# Designing a minibinder against a Sutterellaceae thioesterase

The binder covers an exposed strand edge and a neighbouring helix on a thioesterase from Sutterellaceae. This 78-residue minibinder lays its third strand along that edge and rests its own helix beside it. All structures here are models, so every effect on binding is a prediction rather than a measurement.

Target: MSESKVFEYPVRVQWEDTDAGGVVYHANYIKFMERARSEALRADGLNQRKLEAEQGIVILVAELSIKYKRAAQLEDLLTVKTRVEKLGRASVVLNQSVWRGDELLTDGRVKVAAVKKAELKPVPLPAEIYDMFKAYVTEPES

Starting binder: GSSSSYRERTIILEIRVDKDGTVIIRAELRQNKDTGELEFTARKEADDDDDDDDDVAPTDKILAYALEVALEEFKKSQ

Modelled complex:
């Protein structure tokens, strides 16, 4: 069985993430997933502000699907797991899931794309970003 | 707008995402009434006259806002 590489990003649930009852607001899972994507790029040495400043390119979400199974609560330590489902020339489809230990709380599918910010026009992924995601697609040899 | 089936509730939103009004994001929040499970999806609305996916517009902030609006509509429909 082959598996793609998984990036893990921890989130400790704080009051600001929750409603008055201490339950994480549904929209905040989108933010956790965004942070996880940003941190995956950073871990490979990729700086999104530099990319925008030097090339005028930003990484934006083109499609999003999220299934909410169980709620996270105040003080939960969550793991956002990110893996590459499909790598294209100008976009990548990611599976992003949110876990509490071994329990799956939220399951997401996220298509992101490189765009010229001024025109919101798609462009090919910059080579360093494409190569980073390509390493996530390559099946381990053992 | 909203749509529903007997066993599902569905809210559909269309969100304009640039100042020229040329990009529509269709967001959908569905709830299974038997299990309570929620599924949120969003994508750029297809355009009959255009090439494939020429424009990519949504950000995570816009999508989070759309979900918040859809959830508020579900509350109103209780």
């Amino acid at each position: 069985m082959s598996e793609s590489k998984v990036f893990e990003y921890p989130v400790r649930v704080q009051w600001e993430d929750t409603d008055a009852g201490g339950v994480v607001y549904h929209a905040n899972y989108i933010k956790f997933m965004e942070r996880a994507r940003s941190e995956a790029l950073r871990a490979d040495g990729l700086n999104q502000r530099k990319l925008e400043a030097e090339q005028g390119i930003v990484i934006l979400v083109a499609e999003l699907s999220i299934k909410y199974k169980r709620a996270a609560q105040l003080e939960d330590l969550l793991t956002v797991k990110t893996r590459v489902e499909k790598l294209g020339r100008a976009s990548v489809v990611l599976n992003q899931s949110v876990w509490r230990g071994d329990e799956l709380l939220t399951d997401g599918r996220v298509k992101v794309a490189a765009v010229k910010k001024a025109e919101l026009k798609p462009v090919p992924l910059p080579a360093e970003i494409y190569d980073m995601f390509k390493a996530y697609v390559t099946e381990p040899e053992s | 707008g909203s749509s529903s089936s007997y066993r599902e509730r569905t809210i559909i939103l269309e969100i304009r995402v640039d100042k020229d009004g040329t990009v529509i994001i269709r967001a959908e929040l569905r709830q299974n009434k038997d299990t309570g499970e929620l599924e949120f999806t969003a994508r750029k609305e297809a355009d009959d006259d255009d090439d494939d996916d020429d424009d990519v517009a949504p950000t995570d902030k816009i999508l989070a806002y759309a979900l918040e609006v859809a959830l508020e509509e579900f509350k109103k429909s209780q």

Each trial makes replacements in the binder and is compared with the parent sequence, the best design so far.

## Trial 1

Q: Binder Ala42 forms a backbone hydrogen bond with target Leu64. What does Ala42Gly do?

A: It is predicted to be harmful, leaving no reliable pose. Glycine can make the same bond, but its flexibility may loosen the strand in this parent sequence.

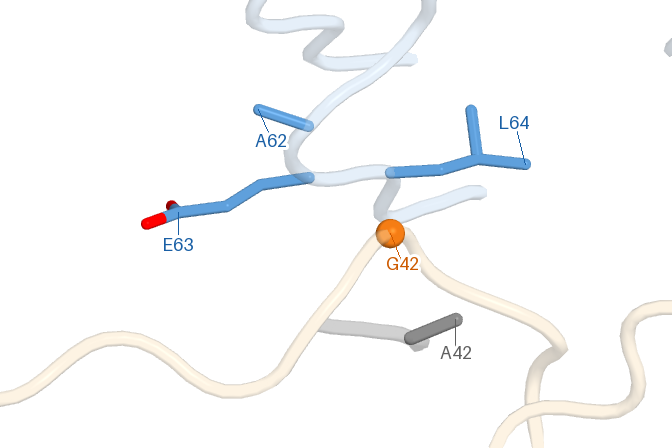
Ala42Gly overlaid on the earlier pose near target Ala62, Glu63 and Leu64, with the old side chain gray, the new orange and the target blue. In every panel, a dashed line is a polar contact in that particular model; a bond that most other predictions lack is treated as absent in the text.

## Trial 2

Q: Leu67, in the binder's helix, touches target His26, Ala27 and Tyr68. How does Leu67Glu fare?

A: Predicted binding is reduced, and the placement becomes uncertain. Burying a charge against this largely nonpolar patch is probably costly.

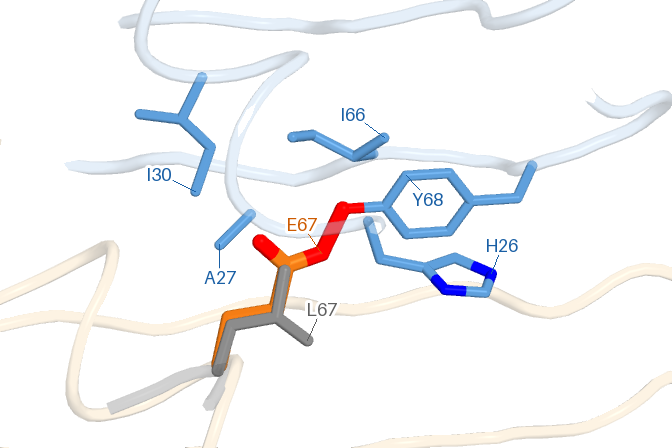
Leu67Glu with target His26, Ala27, Ile30 and Tyr68.

## Trial 3

Q: Binder loop residue Val56 rests against target Ala62 and Val115. What follows from Val56Leu?

A: Predicted binding is unchanged. Leucine grazes target Leu120 and Pro122 instead, perhaps trading one nonpolar contact for another. Val56 stays.

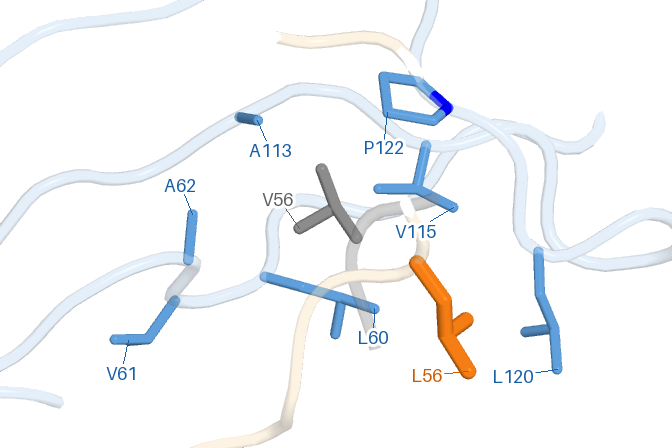
Val56Leu with target Ala62, Val115, Leu120 and Pro122.

## Trial 4

Q: The binder's helix meets target Val61 and Leu64 through Leu63. What about Leu63Glu?

A: The modelled interaction gets weaker, with no dependable pose. Those hydrophobic side chains likely offer a carboxylate nothing in return for losing water.

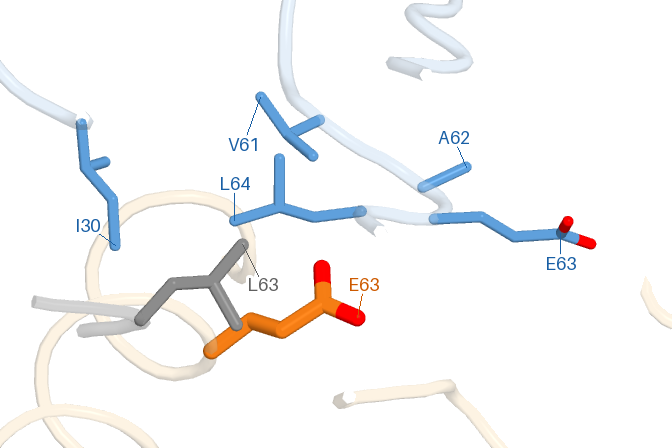
Leu63Glu overlaid on the earlier pose near target Val61 and Leu64.

## Trial 5

Q: Binder Glu39 touches target Lys67, and binder Arg43 touches target Glu63. Binder Asp60 lies against target Ile30 and like-charged Glu34, forming a salt bridge with target Arg37, while binder Leu67 sits on the target helix. What happens with Glu39Lys, Arg43Glu, Asp60Ile and Leu67Phe together?

A: The variant is predicted to bind more weakly and cannot be placed confidently. Creating like-charge pairs, removing the salt bridge and adding bulk could each contribute.

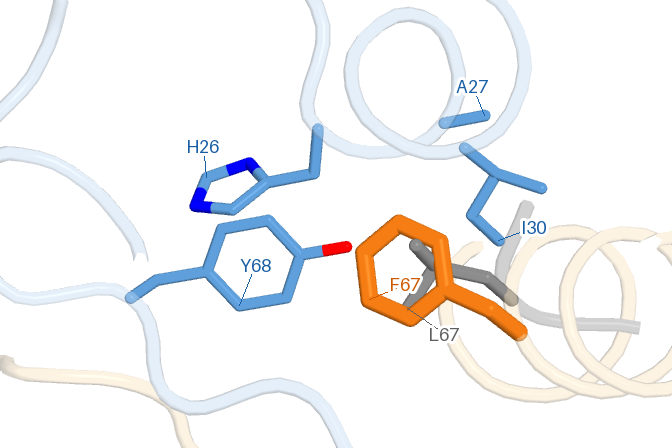
Leu67Phe overlaid on the earlier pose near target His26, Ala27, Ile30 and Tyr68.

## Trial 6

Q: Binder Leu71 leans on target His26. What does Leu71Gly change?

A: Predicted binding is reduced, and the pose is unsettled. Glycine removes the contacting side chain and may also destabilize the helix.

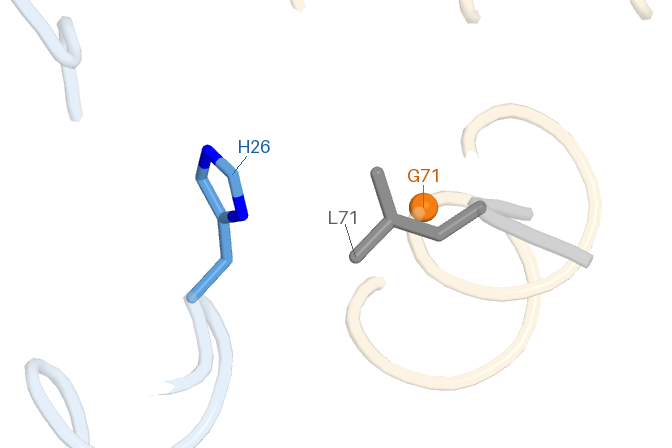
Leu71Gly with target His26.

## Trial 7

Q: Binder Phe40 touches target Ile30 and Leu64 and bonds to the target Ile66 backbone. Binder Val56 meets target Ala62 and Val115. More faintly, binder Glu37 brushes target Tyr68 and Lys69, and binder Ala64 brushes target Ala27 and Ile30. How do Glu37Arg, Phe40His, Val56Glu and Ala64Val fare?

A: Together they are predicted to be harmful, and no clear pose emerges. Polar groups at hydrophobic contacts are plausible causes, though no replacement is isolated.

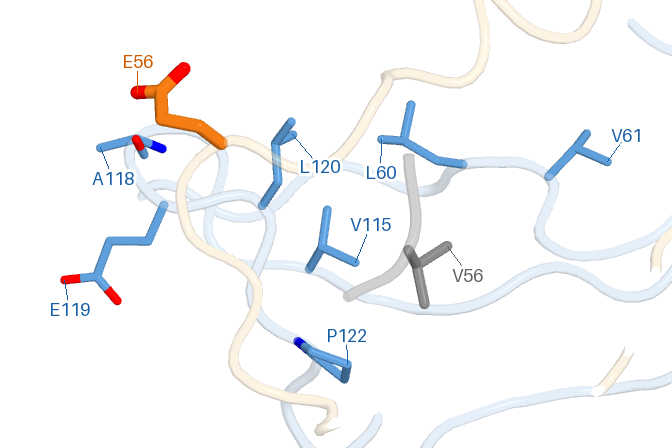
Val56Glu overlaid on the earlier pose near target Leu60, Val115, Leu120 and Pro122.

## Trial 8

Q: Ala57, in the binder's loop, just reaches target Leu60. What comes of Ala57Phe?

A: Predicted binding is improved, and Phe57 joins the parent sequence. The ring lightly touches target Leu60, Val61 and Ala62. It may cover more nonpolar surface, although such faint contacts explain little.

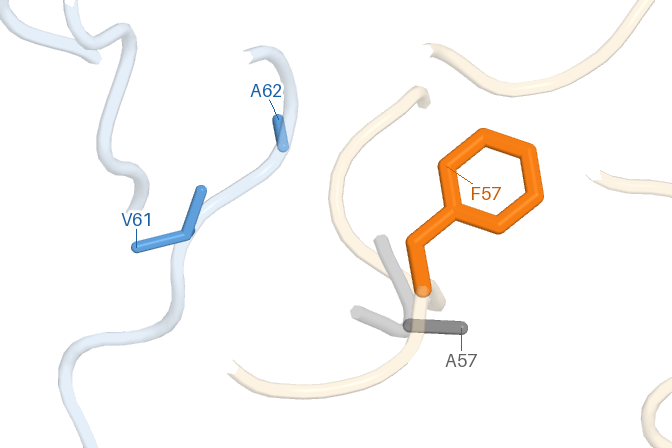
Ala57Phe with target Val61 and Ala62.

## Trial 9

Q: Binder Leu67 still touches target His26, Ala27 and Tyr68. What does Leu67Phe do alone?

A: The modelled interaction gets much weaker, with no trustworthy pose. Since glutamate was also unfavorable, this site seems to need leucine's shape as well as its hydrophobicity.

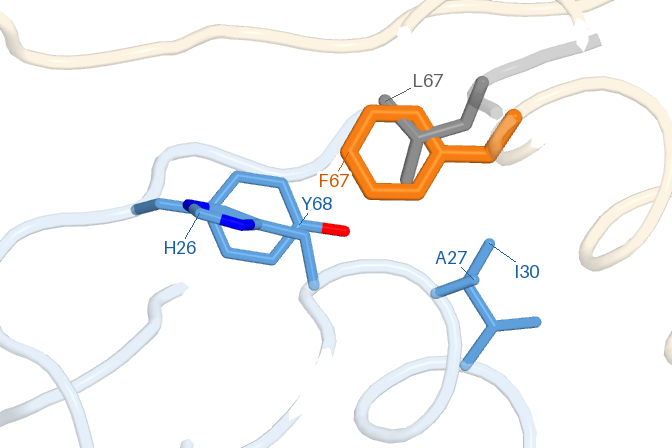
Leu67Phe with target His26, Ala27, Ile30 and Tyr68.

## Trial 10

Q: Arg16, in the binder's first strand, has no lasting target contact. How does Arg16Pro fare?

A: It is predicted to be helpful and is carried forward. Pro16 also stays clear of the target, but binder Pro58 now touches target Val61 and hydrogen-bonds to its backbone, while binder Leu67 exchanges target Tyr68 for Ile30. Proline may act indirectly, by adjusting the binder's fold.

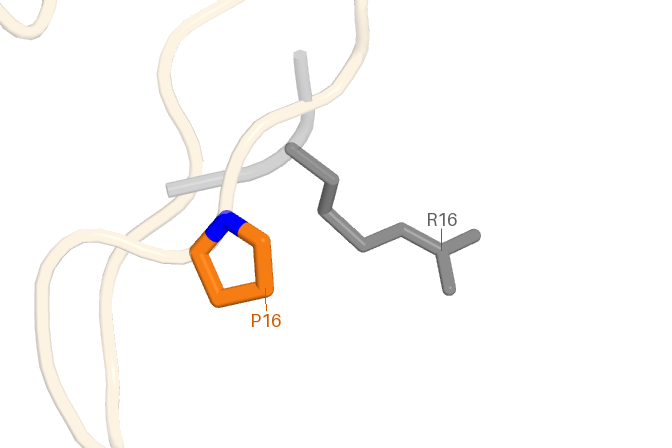
Arg16Pro, with the old binder overlaid on the new pose and no target residue near enough to draw.

## Trial 11

Q: Binder loop residue Asp54 touches target Leu120 and Lys121. What results from Asp54Pro?

A: Predicted binding holds steady. Proline keeps only the target Leu120 contact, suggesting that the lysine contributes little. Asp54 remains.

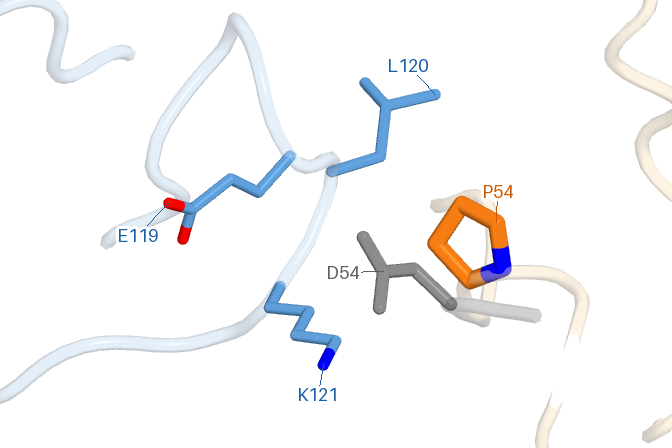
Asp54Pro with target Glu119, Leu120 and Lys121.

## Trial 12

Q: Binder Leu38 nestles against target His26 and Tyr68, sharing a backbone hydrogen bond with the latter. What about Leu38Arg?

A: The variant is predicted to bind more weakly. The backbone bond survives but the side-chain packing disappears, so leucine's fit against these rings probably matters.

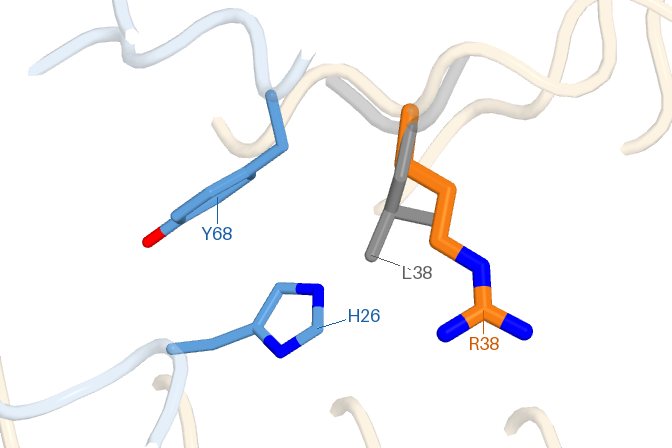
Leu38Arg with target His26 and Tyr68.

## Trial 13

Q: Binder Ala64 skims target Ala27 and Ile30. What does Ala64Val do alone?

A: It is predicted to be harmless, without any gain, and is not kept. Valine presses against target Ala27, Ile30 and Lys31, and binder Val56 gains target Leu60, Val61 and Ala62. However, binder Phe57 loses contacts it had acquired with target Leu60, Val115 and Pro122, so the changes may cancel.

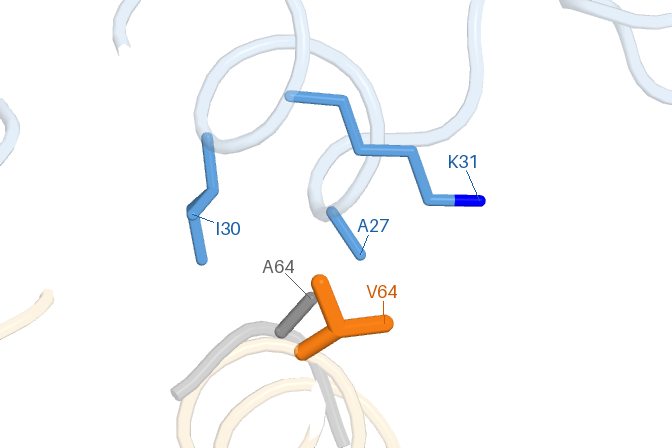
Ala64Val with target Ala27, Ile30 and Lys31.

## Trial 14

Q: Returning to binder Leu38, beside target His26 and Tyr68, how does Leu38Tyr fare?

A: Predicted binding is reduced. Tyrosine preserves the local contacts, but binder Pro58 loses its backbone bond to target Val61. The larger side chain may shift the binder, again pointing to leucine's fit.

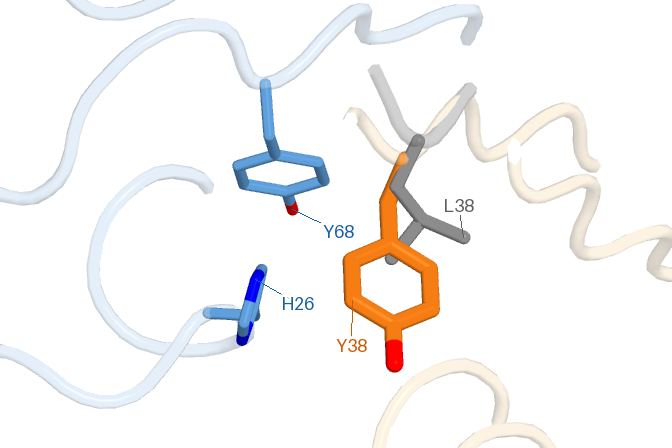
Leu38Tyr with target His26 and Tyr68.

## Trial 15

Q: Binder Phe40 bonds to the target Ile66 backbone, and binder Thr41 touches target Ser65. Binder Leu63 meets target Val61 and Leu64, and binder Leu71 meets target His26. What follows from Phe40Tyr, Thr41Ile, Leu63Arg and Leu71Met?

A: The design is predicted to bind far more weakly, and its position is uncertain. A charge at binder position 63 is suspect, given trial 4, but any of these replacements could contribute.

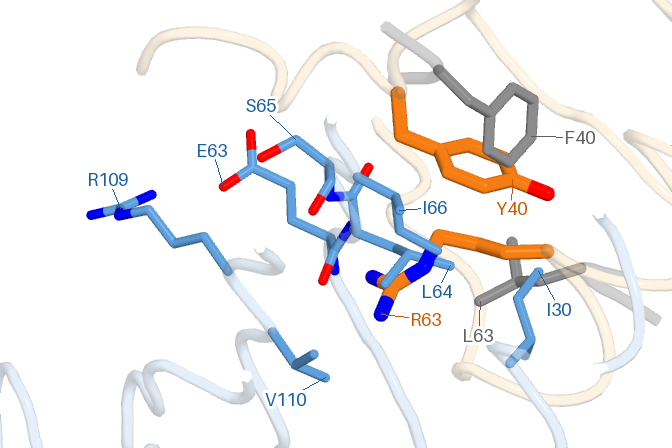
Phe40Tyr and Leu63Arg overlaid on the earlier pose near target Ile30, Leu64 and Ile66.

## Trial 16

Q: Binder Ala42 pairs with the target Leu64 backbone, and binder Lys44 grazes target Ala62. In the binder's loop, Asp47 has no regular contact and Asp55 brushes target Leu120. What do Ala42Gly, Lys44Arg, Asp47Pro and Asp55Asn do?

A: The modelled interaction gets stronger, and all four enter the parent sequence. Gly42 retains its bond, Arg44 adds a backbone bond to target Ala62, and neither Pro47 nor Asn55 makes steady contact. Longer strand pairing may help, but the credit cannot be divided. Compared with trial 1, glycine's effect appears to depend on context.

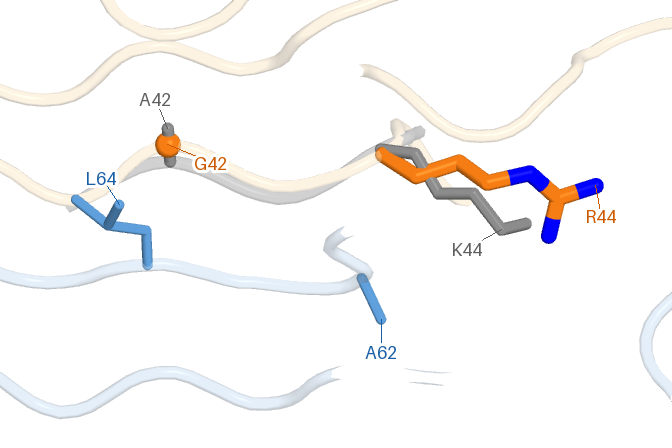
Ala42Gly and Lys44Arg with target Ala62 and Leu64.

## Trial 17

Q: Binder Pro58 touches target Val61 and bonds to its backbone. How does Pro58Val fare?

A: Predicted binding is improved, so Val58 is adopted. The backbone bond persists without the packing. Binder Thr41 now hydrogen-bonds to target Ser65 instead of simply touching it, and binder Asn55 reaches target Pro122, while binder Val56 leaves target Leu120. Releasing proline's constraint may let the loop settle better.

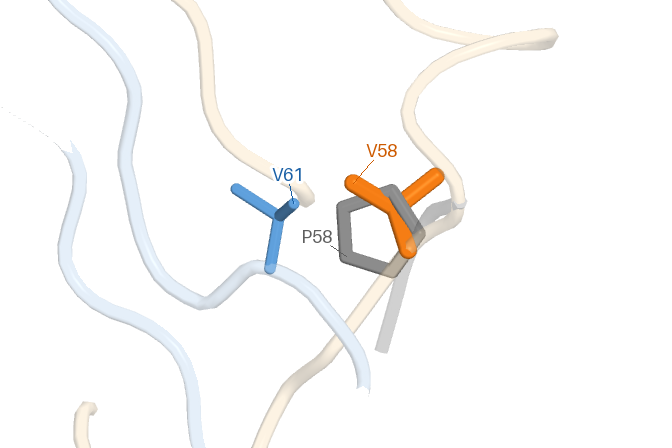
Pro58Val with target Val61.

## Trial 18

Q: Binder Glu39 lies along target Lys67. What comes of Glu39Leu?

A: Predicted binding is unchanged. Leucine touches the same lysine, suggesting that negative charge is dispensable here. Glu39 stays.

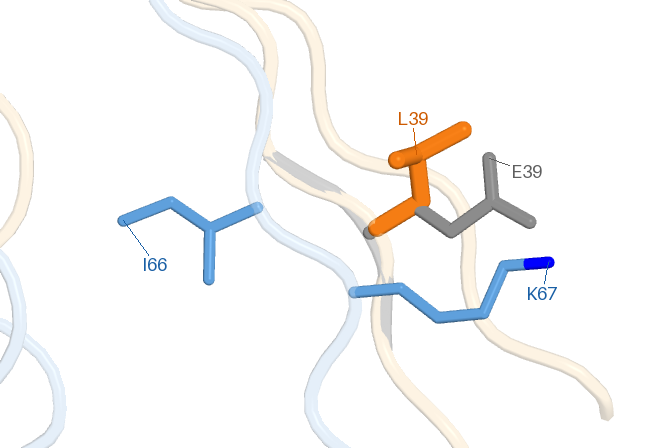
Glu39Leu with target Ile66 and Lys67.

## Trial 19

Q: Binder loop residue Lys19 makes no consistent target contact. What does Lys19Tyr do?

A: The modelled interaction stays about the same. Tyrosine finds no steady partner either, which probably explains why. Lys19 is retained.

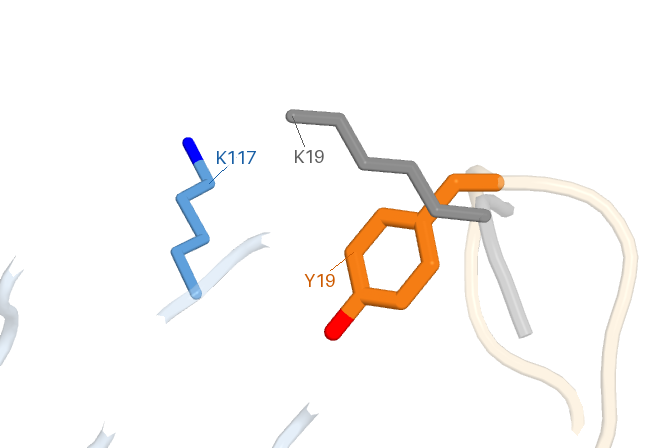
Lys19Tyr with target Lys117.

## What this target wants

The best design comes from trial 17 and carries Arg16Pro, Ala42Gly, Lys44Arg, Asp47Pro, Asp55Asn, Ala57Phe and Pro58Val. It is predicted to bind much more tightly than the start, with a confidently modelled interface.

Final binder: GSSSSYRERTIILEIPVDKDGTVIIRAELRQNKDTGELEFTGRREAPDDDDDDDNVFVTDKILAYALEVALEEFKKSQ

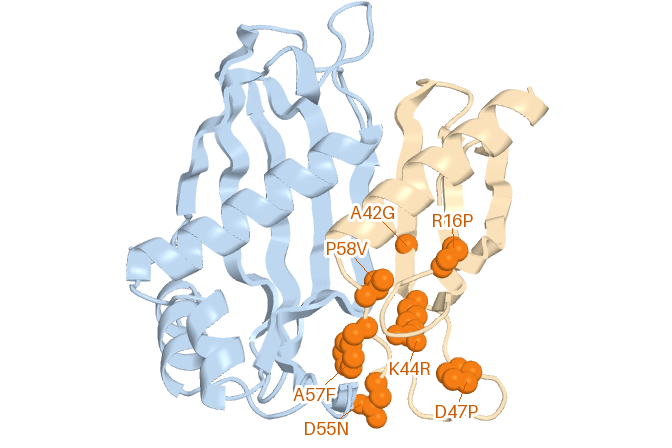
The final complex, with the target pale blue, the binder pale orange and side chains that differ from the start as orange spheres.

The predictions favor backbone pairing along the target's strand edge: binder positions 38, 40, 42 and 58 bond to target Tyr68, Ile66, Leu64 and Val61, respectively.

They also favor well-fitted hydrophobic side chains. Binder Leu38 rests on target Tyr68, binder Leu63 on target Val61 and Leu64, and binder Leu67 and Leu71 on the target helix around His26. The ring of binder Phe57 covers target Leu60, Ala62, Ala113, Val115 and Pro122.

Binder Glu37, Arg43 and Asp60 form modelled salt bridges with target Lys69, Glu63 and Arg37, respectively, and binder Thr41 hydrogen-bonds to target Ser65, though none was tested alone. Binder positions 19, 39, 54, 56 and 64 tolerate the single replacements tried.

The predictions argue against charges at binder positions 38, 63 and 67, aromatic rings at 38 and 67, and glycine at 71. Glycine at 42 calls for caution, since it was tolerated only alongside other changes.